The starting design was a 93-residue minibinder that set two helices and a loop against a largely helical face of its target, an amidase immunity protein of the Lysobacter type VI secretion system. All structures and binding effects described here were computed, and none was measured.

Target sequence: MIRLALLMAALGMATDADATTTEARLTLKKWGLAHCVATHVEGHREPGGAAMAGYFQTGSHQSEEAYRNVRSFFDAWVVERPSVPKLPGTDLSLMTCINAYESPEYEQVVREQDRFL

Starting binder sequence: MKTNMEKLLEYGVEAAKEYAEKNGRDDSLFKDPMFVKADVEFLAKMYLAEEGKDIDDLTDEEIKELAEELVELFASEDGRKEAKAKFADYFSN

Folding the sequences together gives this model.
Amino acid sequence: MIRLALLMAALGMATDADATTTEARLTLKKWGLAHCVATHVEGHREPGGAAMAGYFQTGSHQSEEAYRNVRSFFDAWVVERPSVPKLPGTDLSLMTCINAYESPEYEQVVREQDRFL
Amino acid sequence: MKTNMEKLLEYGVEAAKEYAEKNGRDDSLFKDPMFVKADVEFLAKMYLAEEGKDIDDLTDEEIKELAEELVELFASEDGRKEAKAKFADYFSN
């Protein structure tokens, strides 16, 4: 009985570690999108803020530095790589946030925050 | 005329600012009023629902104390663990 329980715990720990890291990265990744929407998409501060709070409270990263690094990525992206409409009156700020979120550069930033797990 | 929720959020911003000053970073998230208000409001709604309380029944002193407690809950490593464990059902949509 003790040996069987140790084997199940060992297998569970290895599986949970991979799933835990994947889940932590995804939650931080979504936090970054929520922050971008709350900060840079006009009229969406409240729903973006609520999502940001939810992903912060369920997050596993142990330092605000992880979140500051994610914030810095989006703030720089919005300045350097905005989705800019040619037509007057079109607001593409949500597209800018989504493009940043989907970028391989963002995937790398999120992986780098594993040091704060 | 400020609502009790608005008072709570303002007290939360002040408490989080004091917390951030001890950490010494100008760019701390806890100095960002938008971030702080979002987290305080989120936790306050869950806390009050869990306790069966109405924010309009709280005194100004109780609102200030609640804001300080909520800031500790989201700003500290131990507090975040406690909040995550306590409110897991509210996060599991």

In the binder's loop, Leu29 lay against target Trp31, Tyr67 and Arg71, while Asp27 formed a salt bridge with target Arg68. From helix 2, Phe35 met target Trp31, Met52 and Phe56, and the binder's Asp39, Phe42 and Leu43 gathered around target Gln57. From helix 4, Arg80 hydrogen-bonded to target Tyr67 and the backbone of target Phe56, Gly59 and His61. This design was the first baseline, the best binder so far, from which each mutant was made and against which it was judged.

## Mutant 1

Leu29Phe/Met34Leu/Phe74Leu/Lys84Leu was predicted to be severely damaging. No reliable complex emerged, so any explanation is an inference from the baseline. Leucine could not keep the hydrogen bond from Lys84 to target Ser60, and a ring at position 29 may have fitted poorly beside target Trp31 and Tyr67.

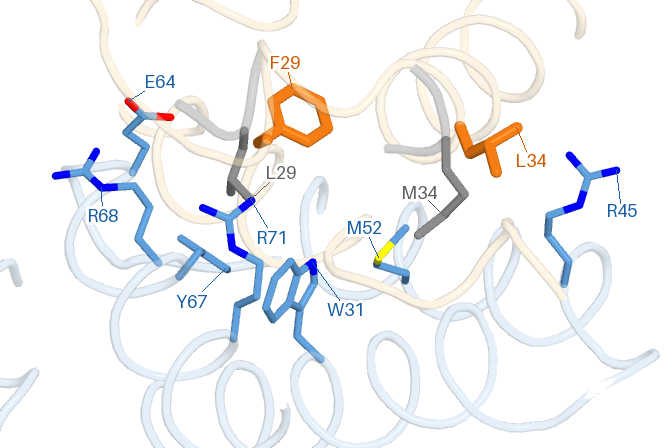
Leu29Phe and Met34Leu laid onto the baseline pose, with old side chains gray, new ones orange and target residues, including Trp31, Met52 and Tyr67, blue. Only one of the repeated predictions is pictured each time, with dashes for its possible hydrogen bonds; the text follows the consensus of the predictions, so the two can differ.

## Mutant 2

Predicted affinity fell with Phe30Leu/Leu43Lys/Phe74Leu/Ala83Gly. Leu30 only grazed target Glu64, where phenylalanine had rested, although Leu74 still met target Phe56 and Lys43 gained a hydrogen bond to target Gln57. Binder Arg25 also found a salt bridge with target Glu64. Thinner packing, or a flexible glycine within helix 4, may have outweighed these polar gains.

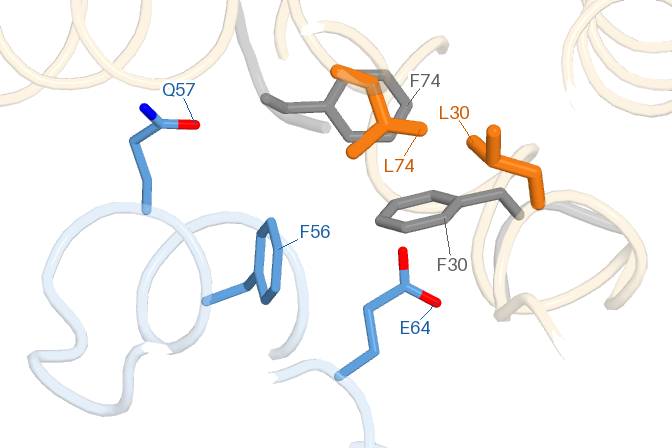
Phe74Leu and Phe30Leu with target Phe56, Gln57 and Glu64.

## Mutant 3

Asp27Arg/Leu29Arg/Ala38Ile/Phe91Ser was expected to reduce affinity sharply, and the binder could not be placed with confidence. Both arginines brought positive charge toward target Arg68 and Arg71, plausibly replacing attraction with repulsion. Isoleucine may also have been too bulky where Ala38 had approached target Gly49.

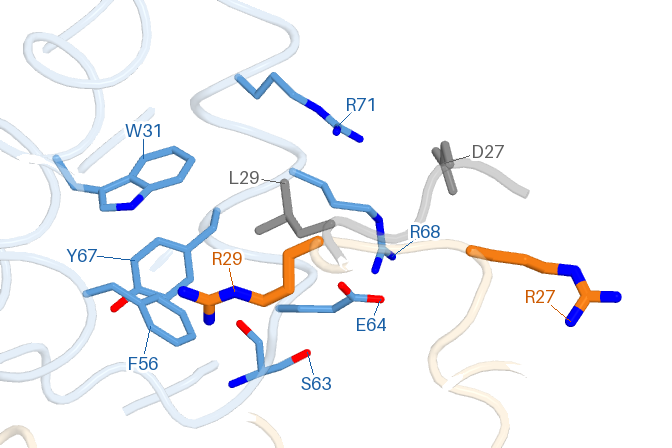
Leu29Arg and Asp27Arg overlaid on the baseline pose near target Trp31, Arg68 and Arg71.

## Mutant 4

Arg25Lys/Asp27Glu/Leu29Ile/Met34Phe was predicted to be tolerated, with no clear gain, and was not carried forward. Glu27 preserved the salt bridge to target Arg68, Ile29 lay against target Trp31 and Glu64, and Phe34 added contact with target Gly49. Binder Ser28 lost its hydrogen bond to target Glu64. Each mutation conserved charge or hydrophobic character, which may explain the even result.

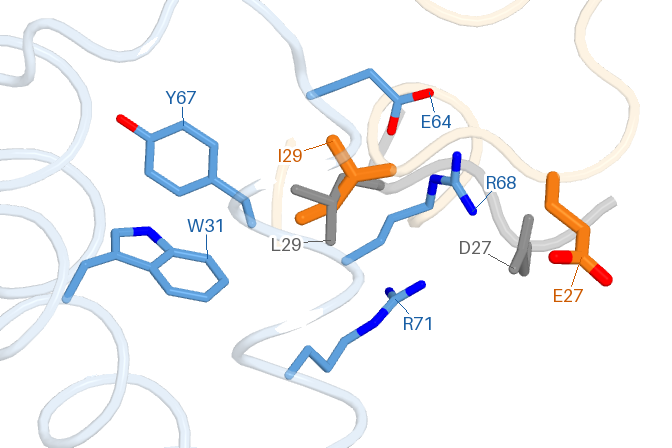
Leu29Ile and Asp27Glu beside target Trp31, Glu64 and Arg68.

## Mutant 5

With Leu29Lys/Leu43Glu/Phe74Tyr/Arg80Gln, predicted affinity fell steeply, and no dependable pose remained. Glutamine, shorter than arginine and uncharged, probably could not reproduce the bonds from Arg80 to the target backbone. Lys29 also put a charge where leucine had covered the target's aromatic rings.

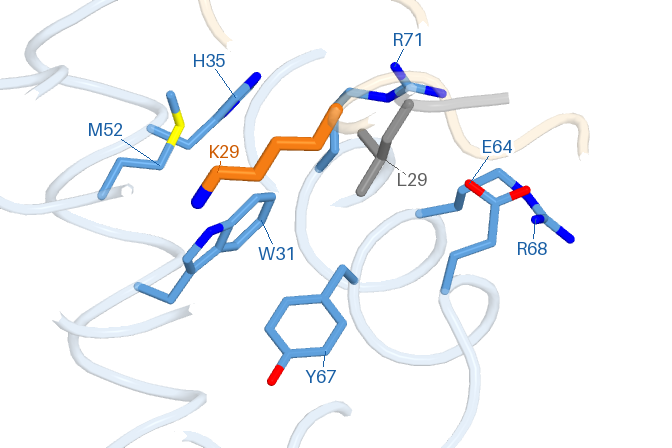
Leu29Lys placed on the baseline pose among target Trp31, Glu64 and Tyr67.

## Mutant 6

Leu29Ile/Phe30Arg/Phe74Thr/Arg80Tyr was predicted to be highly damaging and left the binding mode unresolved. Since Ile29 had been tolerated in mutant 4, the other mutations were likelier causes. They removed the Arg80 side chain and the rings that had rested on target Glu64 and Phe56.

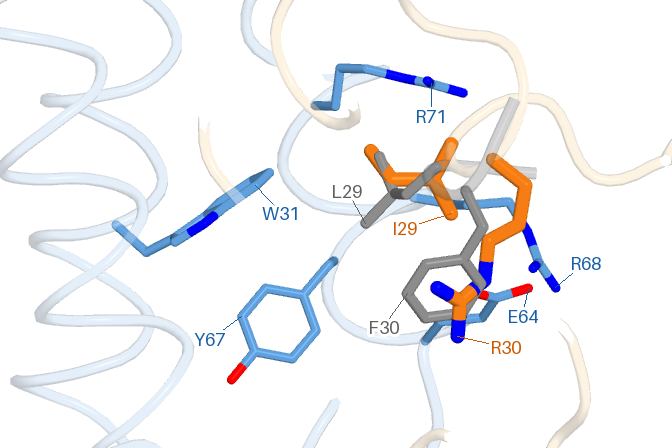
Leu29Ile and Phe30Arg near target Trp31, Glu64 and Tyr67.

## Mutant 7

A large fall in predicted affinity followed Asp27Gln/Leu29Phe/Phe42Ser/Phe91Gln. The model gave no trustworthy contacts, but a small, polar serine was unlikely to cover target Ala53, Gly54 and Gln57 as Phe42 had. Phenylalanine may again have crowded position 29.

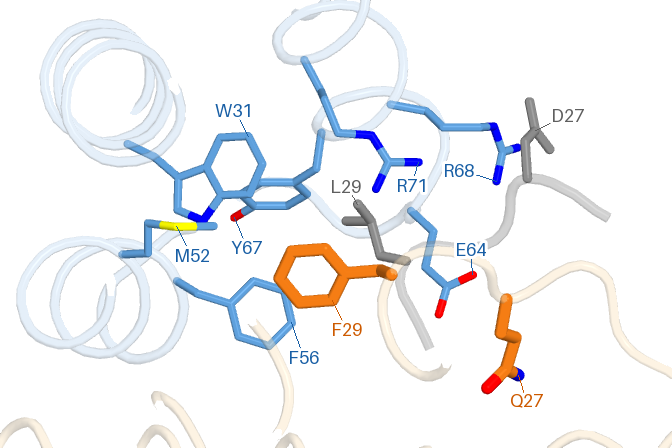
Leu29Phe and Asp27Gln with target Trp31, Tyr67 and Arg68.

## Mutant 8

Glu10Asp/Arg25Ile/Leu29Thr/Leu43Lys was expected to reduce affinity greatly, and its placement was uncertain. Binder Glu10 had made no lasting contact with the target. Threonine offered less hydrophobic surface to target Trp31 and Tyr67 than Leu29 had, a possible cause that could not be separated from the other mutations.

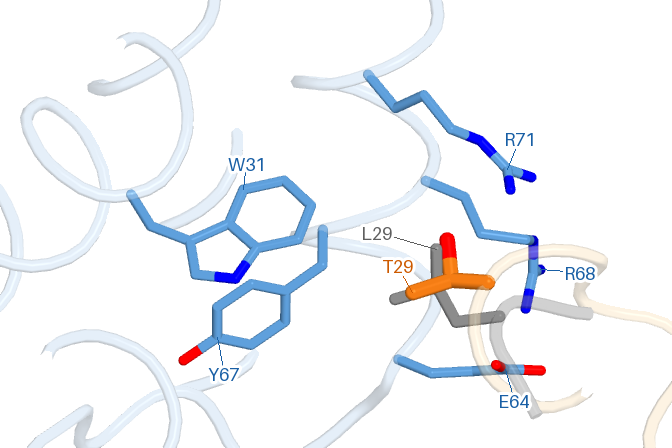
Leu29Thr superimposed on the baseline pose beside target Trp31, Tyr67 and Arg71.

## Mutant 9

Predicted affinity dropped sharply for Pro33Tyr/Asp39Tyr/Arg80Lys/Lys84Glu, which yielded no reliable complex. Lysine kept the charge of Arg80 but lacked its branched guanidinium group, which can donate hydrogen bonds in several directions. The bonds from Asp39 to target Gln57 and from Lys84 to target Ser60 may have suffered too.

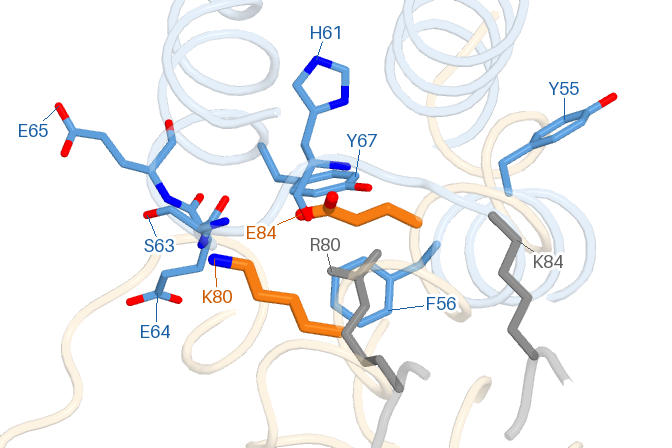
Arg80Lys and Lys84Glu laid onto the baseline pose near target Phe56, His61 and Tyr67.

## Mutant 10

Asp27Lys/Leu29Asn/Asp39Tyr/Arg80Pro was predicted to be severely damaging. With no settled pose, several causes remained plausible. Lys27 reversed the charge facing target Arg68, Asn29 made a hydrophobic contact polar, and proline both removed the arginine's hydrogen bonds and risked distorting helix 4.

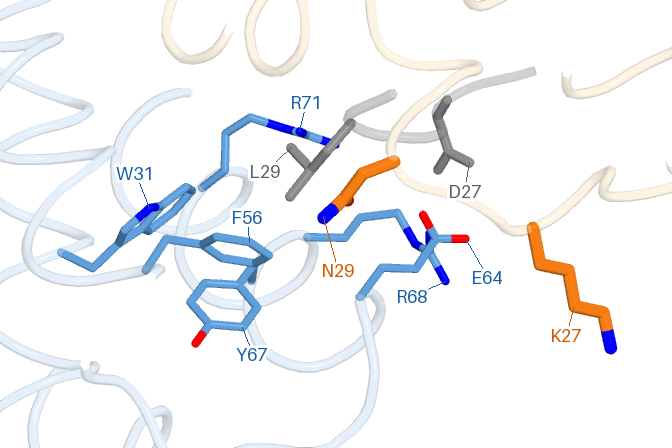
Leu29Asn and Asp27Lys with target Trp31, Arg68 and Arg71.

## Mutant 11

For Arg25Ile/Phe35Met/Ala38Ser/Phe42Tyr, predicted affinity fell far below the baseline, and the interface could not be defined. Binder Phe35, Ala38 and Phe42 had together covered the target helix from Gly49 to Gln57. Losing a ring and adding hydroxyl groups may have spoiled this close, largely nonpolar fit.

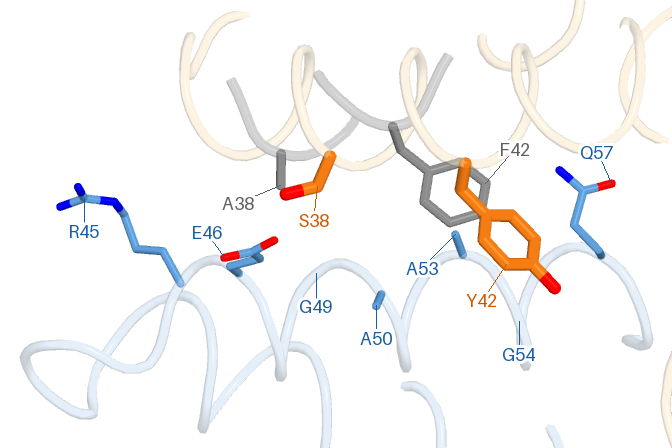
Phe42Tyr and Ala38Ser opposite target Gly49, Ala53 and Gly54.

## Mutant 12

Arg25Glu/Asp39Gly/Arg80Leu/Phe91Met was expected to reduce affinity drastically and produced no credible pose. Gly39 had no side chain to offer target Gln57, and that of Leu80 could not hydrogen-bond to the target backbone. Helices 2 and 4 thus probably lost polar anchors together.

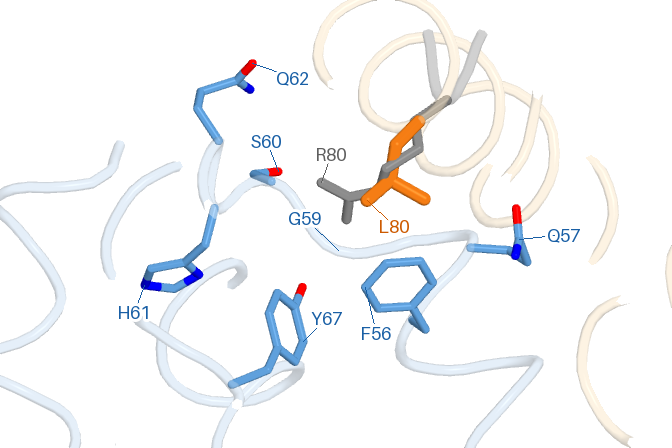
Arg80Leu overlaid on the baseline pose with target Phe56, Gly59, His61 and Tyr67.

## Mutant 13

Ser28Glu/Leu29Ile/Phe42Ile/Arg80Lys was predicted to be very damaging, with no clear binding mode. Glu28 placed a negative charge where serine had hydrogen-bonded to target Glu64. The result also fitted the idea that position 80 needed more than positive charge, although neither mutation was tested alone.

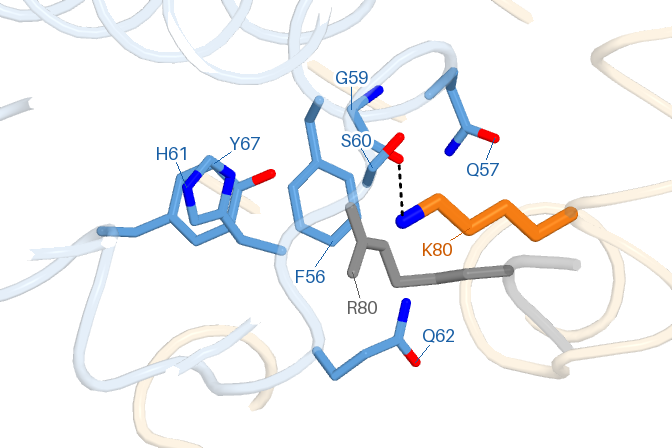
Arg80Lys beside target Phe56, Gly59, His61 and Tyr67.

## Mutant 14

Predicted affinity fell heavily with Leu29Gln/Phe30Tyr/Phe74Leu/Glu77Ala, and the new contacts could not be established. Binder Glu77 had only brushed target Gln62, and Leu74 had still reached target Phe56 in mutant 2. A polar glutamine in place of Leu29 was therefore a reasonable suspect.

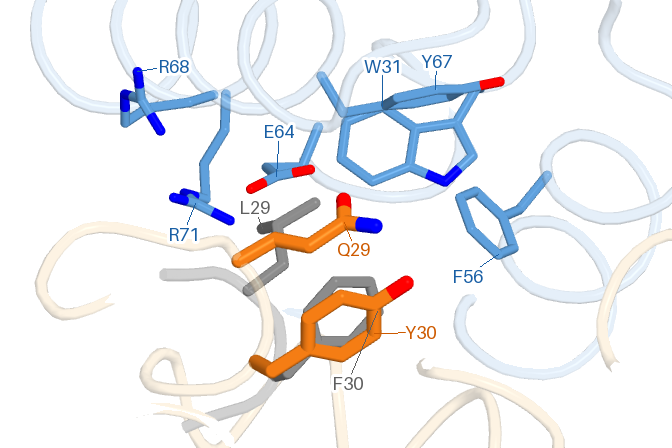
Leu29Gln and Phe30Tyr near target Trp31, Phe56 and Glu64.

## Mutant 15

Asp27Asn/Leu29Ile/Phe42Leu/Phe91Gln was expected to enhance affinity and became the new baseline. The binder shifted, seating Ile29 against target Phe56, Glu64, Tyr67 and Arg68, while binder Asp39 gained a backbone hydrogen bond with target Gln57. Asn27 gave up the salt bridge but kept the backbone bond with target Arg71. Leu42 still covered target Ala53 and Gln57, whereas Gln91 scarcely reached target Thr58.

Binder Glu41 no longer sat near the like charge of target Glu46, and binder Phe74 left target Phe56. The benefit may have come from this reseating as a whole, and no single mutation could be credited.

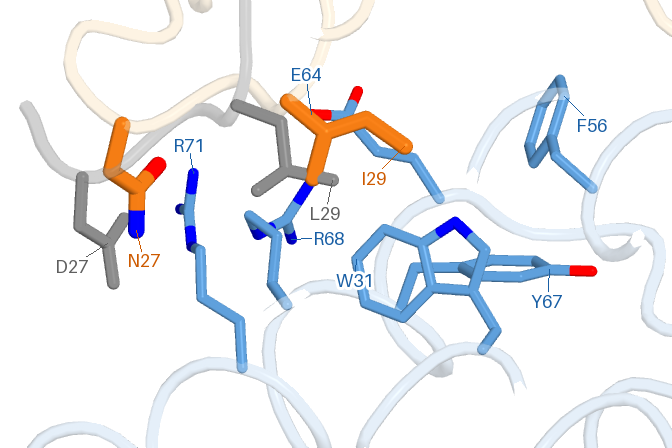
Leu29Ile and Asp27Asn among target Phe56, Tyr67, Arg68 and Arg71.

## Mutant 16

On the new baseline, Ser28Ala/Ile29Phe/Glu51Asp/Glu82Gln was predicted to be strongly damaging and gave no dependable complex. Alanine lacked the hydroxyl through which Ser28 had bonded to target Glu64. Phenylalanine at position 29 again accompanied a large loss, suggesting that shape mattered there as well as hydrophobicity.

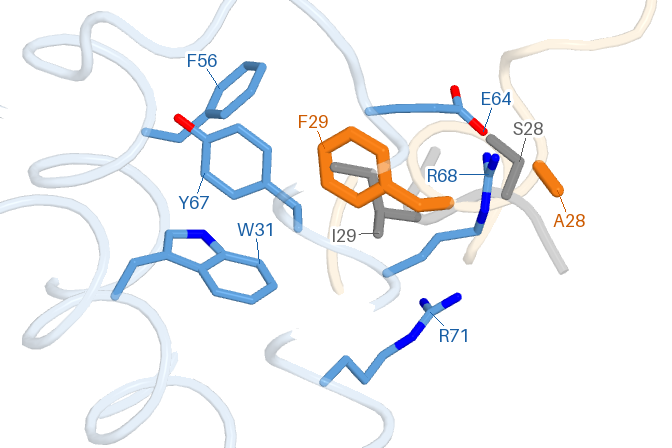
Ile29Phe and Ser28Ala with target Phe56, Glu64 and Tyr67.

## Mutant 17

Asp39Phe/Glu62Lys/Glu69Ile/Lys86Arg brought a steep fall in predicted affinity and left the pose in doubt. Binder Glu62 and Glu69 had merely skimmed the target's N-terminus, and Lys86 had no persistent contact. The likeliest cause was the bulky ring replacing Asp39, which had fitted against target Ala53 and hydrogen-bonded to target Gln57.

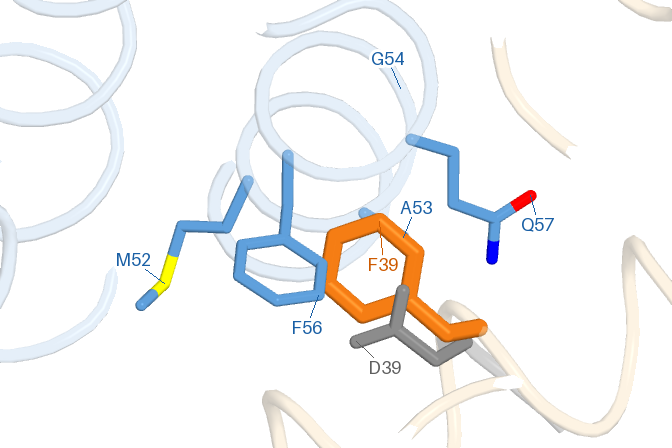
Asp39Phe placed on the baseline pose beside target Ala53, Phe56 and Gln57.

## Mutant 18

Predicted affinity rose with Leu42Ile/Leu58Met/Glu77Asp/Phe87Trp, and all four mutations were kept. Where Phe87 had met only target Gln57, Trp87 spread over target Gly54, Gln57 and Thr58 and hydrogen-bonded to that glutamine. Asp77 settled against target Gln62, while Ile42 made only glancing contacts and Met58 lost the leucine's contact with target Ile2. The indole, a broad surface with a hydrogen-bond donor, plausibly helped, but its effect was not isolated.

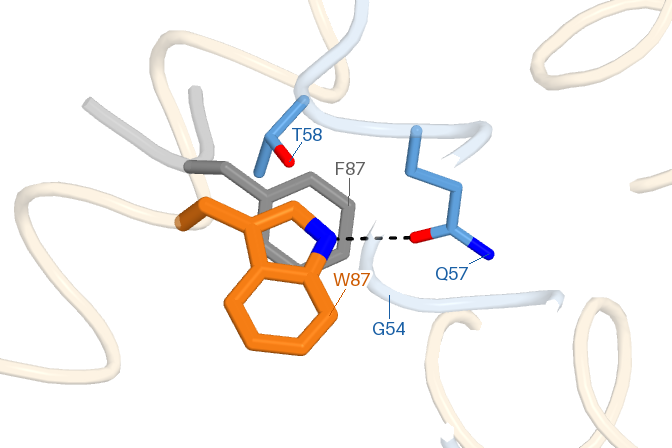
Phe87Trp against target Gly54, Gln57 and Thr58.

## What the target favored

Mutant 18 was the best design, with a predicted affinity far above that of the start. Its net mutations were Asp27Asn/Leu29Ile/Phe42Ile/Leu58Met/Glu77Asp/Phe87Trp/Phe91Gln.

Final binder sequence: MKTNMEKLLEYGVEAAKEYAEKNGRDNSIFKDPMFVKADVEILAKMYLAEEGKDIDDMTDEEIKELAEELVELFASDDGRKEAKAKWADYQSN

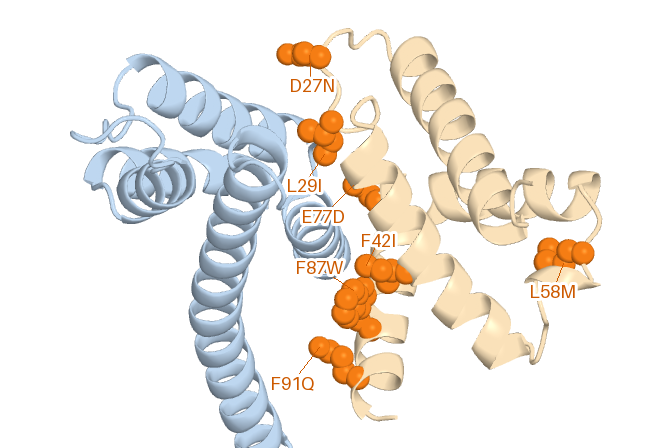
The whole final complex, with the target pale blue, the binder pale orange and side chains that differ from the start as orange spheres.

Because mutations always came in groups, the preferences at single positions remained inferences. The predictions favored a branched aliphatic residue, isoleucine or leucine, at binder position 29, facing the target's aromatic patch of Trp31, Phe56 and Tyr67, with binder Phe30 and Phe35 alongside. They favored Arg80 for bonding to the target backbone, Asp39 for target Gln57, and Ser28 and Lys84 for target Glu64 and Ser60, respectively. The best design also kept the small Ala38 opposite target Gly49 and laid Trp87 across target Gly54, Gln57 and Thr58.

The salt bridge from binder position 27 and the rings at 42 and 91 appeared dispensable. The predictions disfavored aromatic, polar or charged residues at 29, positive charge at 27, an aromatic residue or glycine at 39, and every replacement tried for Arg80, even lysine.